# Reading a nanobody interface with RsfS, mutation by mutation

The target was the ribosomal silencing factor RsfS from Verrucomicrobiota, and the binder was a nanobody directed at a site formed by its helices, strands and loops. All structures and outcomes here were computed, so each ranking reflects a predicted interface and not a measured affinity.

Target sequence: MDSRKLALLCRELADNKKAEDIAILDVRELSSVTDYFVIASGTSEPHLRAIVDEITDKLRDEHDVRPKAIDGTLQAAWVVLDYFDVIVHVMRQDVRERYDLETLWGDAPRLKPRQRRTRTPSRKA

Starting nanobody: EVQLVESGGGLVQPGGSLTLSCAASGFTVSSYLMAWYRQAPGKKRELVAGIISNGRTNYADSVKGRFTISRDNAKNSVYLQMNSLRAEDTAVYYCAASERYYGDPGRDVYWGQGTLVTVSS

Residues are numbered sequentially along each chain, without an antibody numbering scheme. The target site included Y99, L104 and W105 in helices, F37, W78, V80 and D71 in strands, and L30, S31, V33 and D107 in loops. The nanobody met it with its framework and its three binding loops, CDR1, CDR2 and CDR3. In each round, a script mutated the working design, meaning the best variant so far, and the result was compared with that design.

## Round 1

The binder mutations N to L at position 58 and E to F at position 99 ranked lower than the start. In CDR2, N58 had rested against target L104 and hydrogen-bonded to its backbone, while E99 in CDR3 had no consistent partner. Leucine's side chain cannot form that bond, a possible cost, but the variant could not be placed reliably and neither mutation was tested alone.

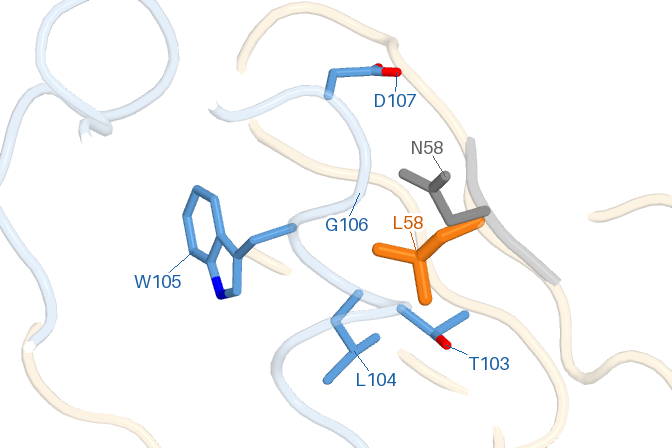
N to L at position 58, laid onto the earlier pose, with the old side chain gray, the new one orange and target residues T103 to D107 blue. Each close-up shows one of several predicted models, with close polar atoms joined by dashes; the text goes by what most predictions agree on, which may be fewer bonds.

## Round 2

Changing L to Y at position 33 and R to K at position 56 was predicted to impair binding. L33 in CDR1 had touched target L104 and W105, and R56 in CDR2 had formed a salt bridge with target D107. Tyrosine might have crowded the hydrophobic contact, or lysine might have lacked arginine's reach. With no dependable structure, both explanations remained open.

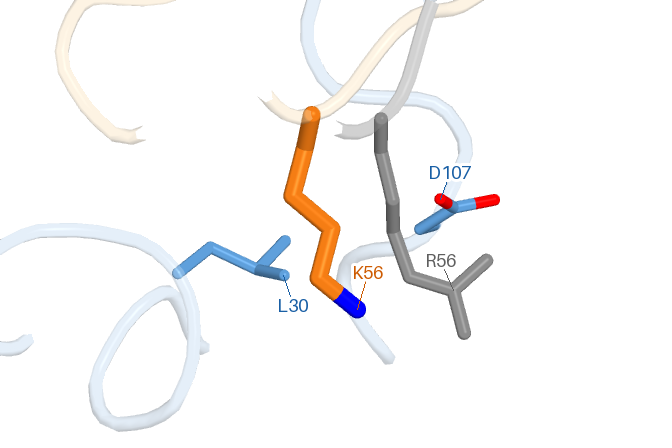
R to K at position 56, beside target L30 and D107.

## Round 3

With R to M at position 100, the modelled interaction got weaker. This CDR3 arginine had lain against target V33 and paired with the acidic target D71. Methionine kept a long side chain but removed the positive charge, which may have mattered near that acid, although the variant's binding geometry was uncertain.

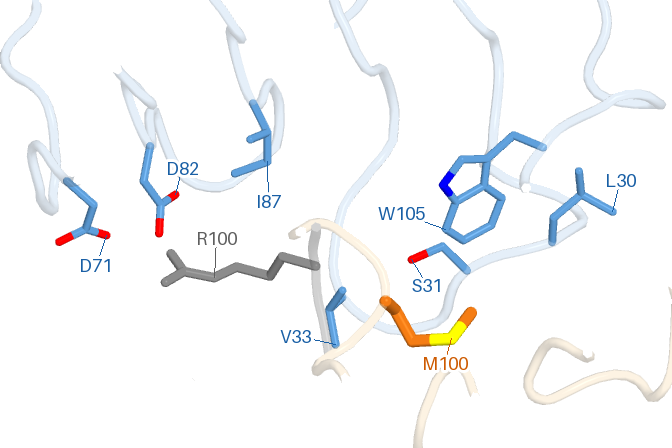
R to M at position 100, among target residues including V33, D71 and W105.

## Round 4

The model judged a variant with L to W at position 33 and N to F at position 58 less likely to bind. Both original residues had contacted target L104, and no trustworthy pose emerged for their replacements. The large rings may have fitted poorly there, and phenylalanine could not supply the asparagine's hydrogen bond to the target backbone.

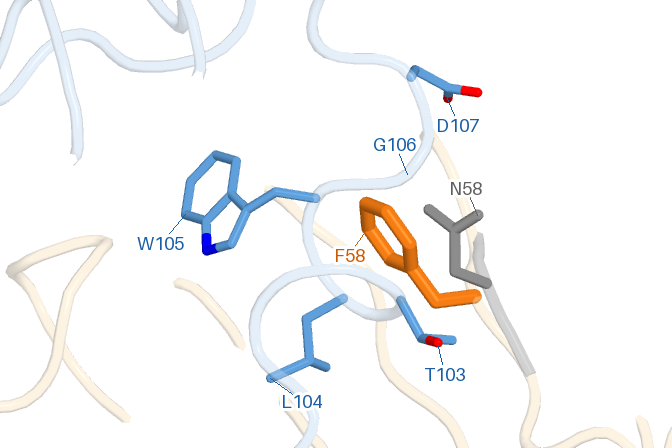
N to F at position 58, overlaid on the earlier pose near target T103 to D107.

## Round 5

Mutating A to L at position 35 lowered the ranking. This CDR1 alanine had only grazed target L104. A larger side chain can fill a gap if there is room, and perhaps there was none here, but the model gave no reliable placement with which to check.

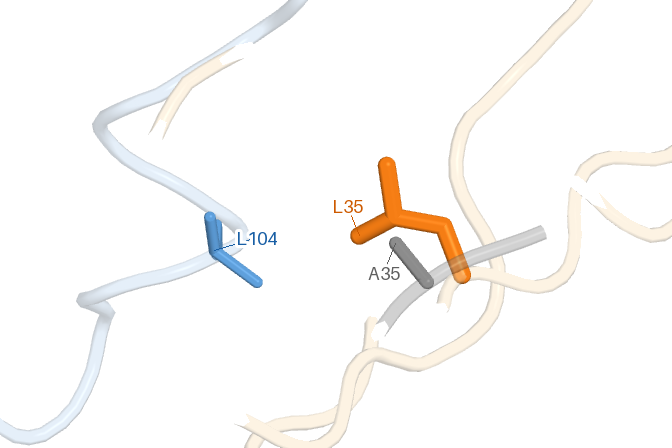
A to L at position 35, next to target L104.

## Round 6

Together, R to Y at position 56 and R to K at position 100 weakened the modelled interaction. The arginines had formed salt bridges with target D107 and D71, respectively. Tyrosine removed a charge, whereas lysine retained one on a shorter side chain. The new complex was too uncertain to show what either did.

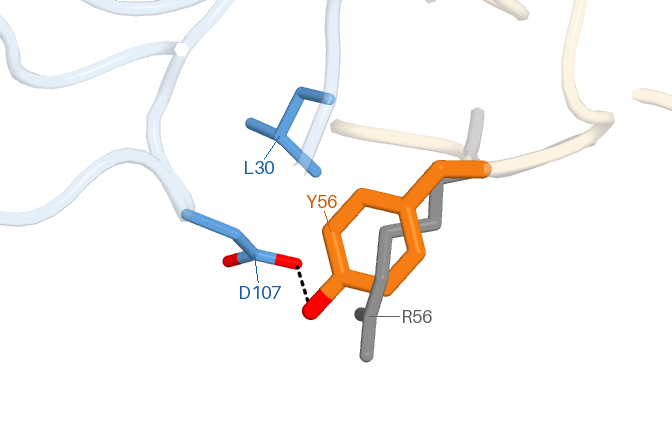
R to Y at position 56, with target L30 and D107.

## Round 7

On its own, R to K at position 100 left the ranking about the same, and the start remained the working design. Lysine held neither of arginine's contacts, with target V33 and D71, in any steady way. Elsewhere, binder N58 gained a hydrogen bond to target D107, binder I52 and R56 lost some packing, and binder D104 approached the like-charged target D71.

Since lysine was tolerated where methionine was not, positive charge may have mattered more than a particular salt bridge. The result also suggested that the loss in round 6 involved the tyrosine at position 56.

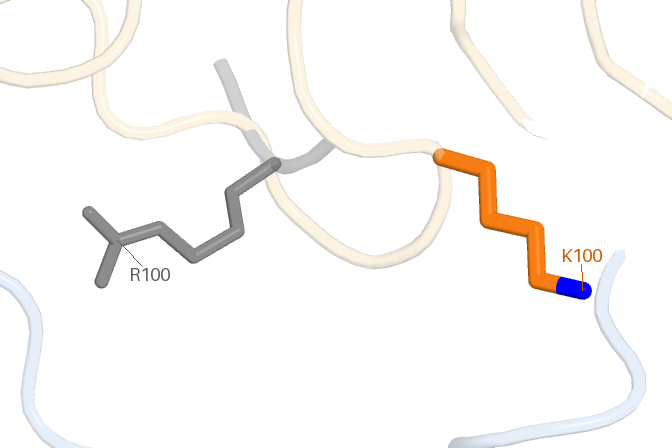
R to K at position 100, with the old binder laid onto the new pose and no target residue near enough to draw.

## Round 8

A variant carrying R to L at position 56 and D to Q at position 104 ranked lower. Leucine could not preserve the salt bridge to target D107, while D104 in CDR3 had merely brushed target G72, T73 and W78. Losing the bridge was a plausible cause, but the mutations were not separated and their new contacts could not be established.

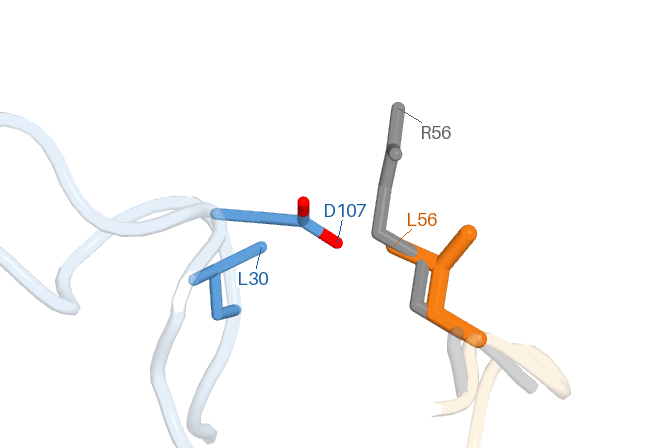
R to L at position 56, superimposed on the earlier pose beside target L30 and D107.

## Round 9

The mutation I to F at position 52 was predicted to improve binding, and it entered the working design. In CDR2, isoleucine had touched target L30 and W105, whereas phenylalanine lay against target L104 and W105. Its broad ring probably covered this hydrophobic patch better.

Other contacts shifted too. Binder R56 gained a hydrogen bond to the backbone of target L30, binder N58 gained one to target D107, and binder Y102 reached target F37. Binder L33 lost its contact with target W105.

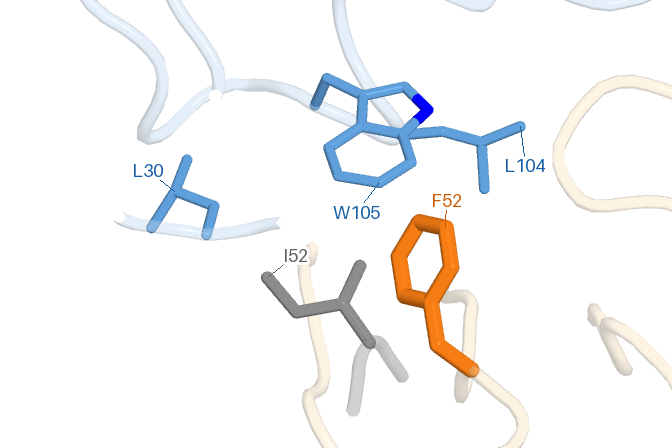
I to F at position 52, with target L30, L104 and W105.

## Round 10

After Y to E at position 101, the modelled interaction got stronger, and the mutation was carried forward. In the working design, this CDR3 tyrosine had rested on target V33. Glutamate kept that contact, hydrogen-bonded to target S31, and added both packing and a backbone hydrogen bond with target W105. It probably suited this mixed surface because its carbon stem can pack while its tip accepts hydrogen bonds.

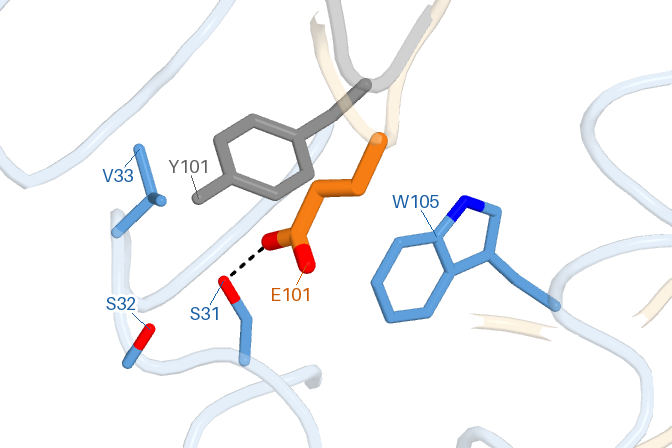
Y to E at position 101, near target S31, S32, V33 and W105.

## Round 11

Combining R to K at position 56 with Y to D at position 102 made the nanobody far less likely to bind, by the model. Binder R56 had touched target L30 and W105 while pairing with target D107. Y102 in CDR3 had covered target F37, I87 and H89, a largely nonpolar strand surface that would probably suit a short, charged aspartate poorly. No credible pose was available, and either mutation could have contributed.

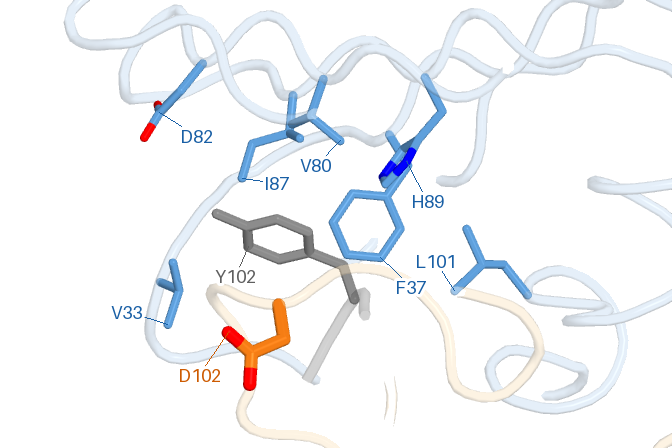
Y to D at position 102, laid onto the earlier pose among target residues including F37, I87 and H89.

## Round 12

Changing D to L at position 104 made no clear difference to predicted binding and was not kept. Aspartate had only skimmed target W78, and leucine settled against target D71. A nonpolar side chain has little to offer a carboxylate, which may explain why the new contact brought no benefit.

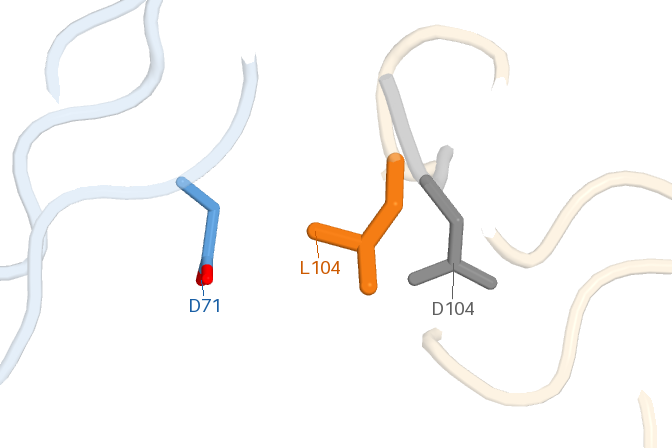
D to L at position 104, beside target D71.

## Round 13

The ranking also held level with G to F at position 106, so the working design kept its glycine. That CDR3 residue had lacked a stable partner, whereas phenylalanine reached target A76. Contact with so small a side chain may have buried too little surface to matter.

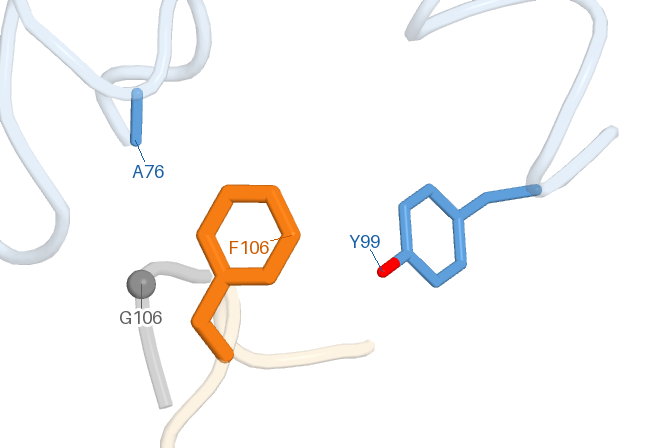
G to F at position 106, with target A76 and Y99.

## Round 14

The variant with G to F at position 103 and D to V at position 104 ranked far higher and became the working design. Both original CDR3 residues had made only glancing contact with target W78, the glycine also with target L101. Now binder F103 lay against target Y99 and L104, and binder V104 against target W78 and V80. Hydrophobic side chains spanning the helical and strand surfaces offered a likely explanation, although neither mutation was tried alone.

Binder R45, R100 and Y102 also gained packing with target R98, D71 and W78, respectively, while binder P105 lost contact with target G72 and V80.

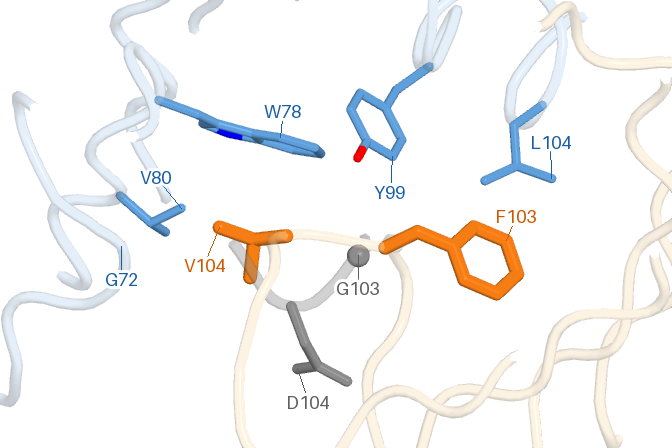
G to F at position 103 and D to V at position 104, with target G72, W78, V80, Y99 and L104.

## Round 15

Switching R to E at position 56 was predicted to impair binding severely. Arginine had paired with target D107, lain along target L30 and W105, and hydrogen-bonded to the backbone of that leucine. Glutamate lost these contacts and put a negative charge near target D107. Binder N58 also lost its hydrogen bond to that aspartate, and a new salt bridge from binder R107 to target D71 did not compensate. Repulsion and lost packing probably both contributed.

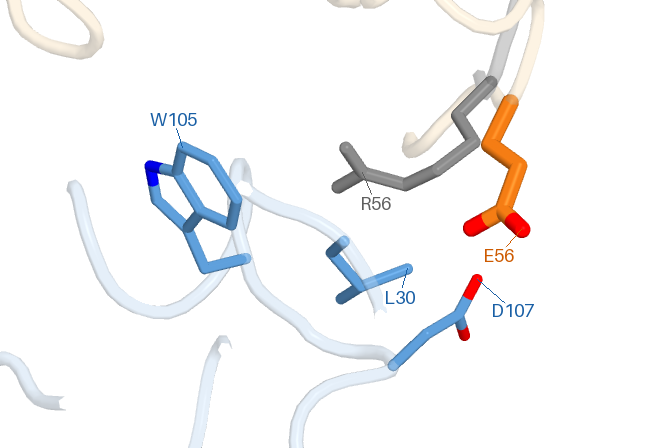
R to E at position 56, near target L30, W105 and D107.

## Round 16

With F to I at position 103, the design ranked lower. Phenylalanine had sat against target Y99 and L104, but isoleucine scarcely reached them or target W78. Binder P105 gained contact with target Y99, while binder R100, Y102 and V104 each lost some packing. Hydrophobicity alone seemed insufficient here, and the ring's reach may also have helped seat the surrounding loop.

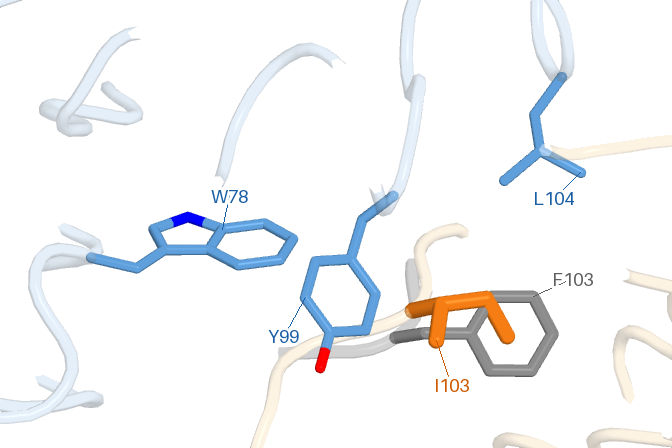
F to I at position 103, with target W78, Y99 and L104.

## Round 17

The mutations V to Y at position 104 and P to E at position 105 made the modelled interaction much weaker. Tyrosine kept valine's contact with target W78 but exchanged target V80 for G72. Glutamate gave up proline's contact with target W78 and instead touched and hydrogen-bonded to target Y99. Binder L47 and Y102 lost contact with target D100 and I87, respectively. Poorer hydrophobic fit or the loss of proline's rigidity may have outweighed the new hydrogen bond.

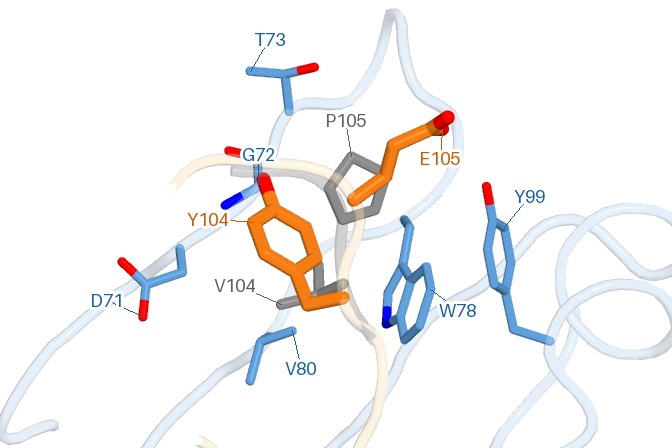
V to Y at position 104 and P to E at position 105, among target residues including G72, W78, V80 and Y99.

## The final design and what the target wanted

The best design overall came from round 14 and ranked far higher than the start, with a confidently predicted interface. It carried I to F at position 52, Y to E at position 101, G to F at position 103 and D to V at position 104.

Final nanobody: EVQLVESGGGLVQPGGSLTLSCAASGFTVSSYLMAWYRQAPGKKRELVAGIFSNGRTNYADSVKGRFTISRDNAKNSVYLQMNSLRAEDTAVYYCAASEREYFVPGRDVYWGQGTLVTVSS

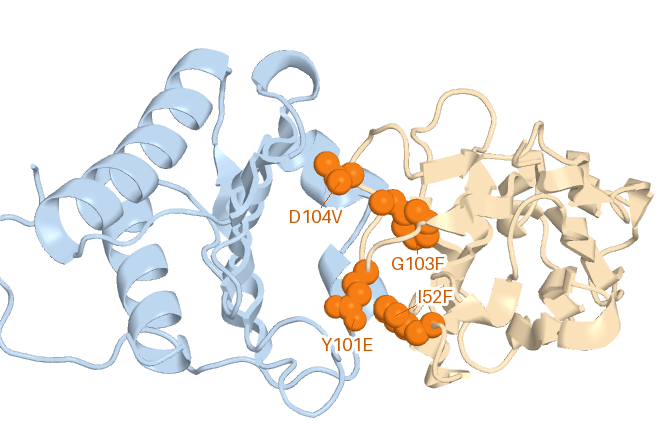
The final complex, with the target pale blue, the binder pale orange and the side chains that differ from the start as orange spheres.

The predictions favored close hydrophobic coverage of target Y99, L104 and W105. Phenylalanine outranked isoleucine at binder positions 52 and 103, alongside contacts from binder L33 and the unvaried framework residues Y37, L47 and W111. On the target's strands, around F37, W78 and V80, the favored binder combination was aromatic Y102, compact V104 and P105.

Around that core, the predictions favored matched polar partners: binder R56 for target D107, binder N58 for that aspartate and the backbone of target L104, and binder E101 for target S31. At binder position 100, arginine and lysine ranked alike when compared.

The predictions argued against an acid at binder position 56, an uncharged methionine at 100 and a bulkier leucine at 35. Less certainly, because the mutations came in pairs, they disfavored other replacements of binder R56, large rings at 33, nonpolar residues at 58, aspartate at 102, and tyrosine at 104 with glutamate at 105.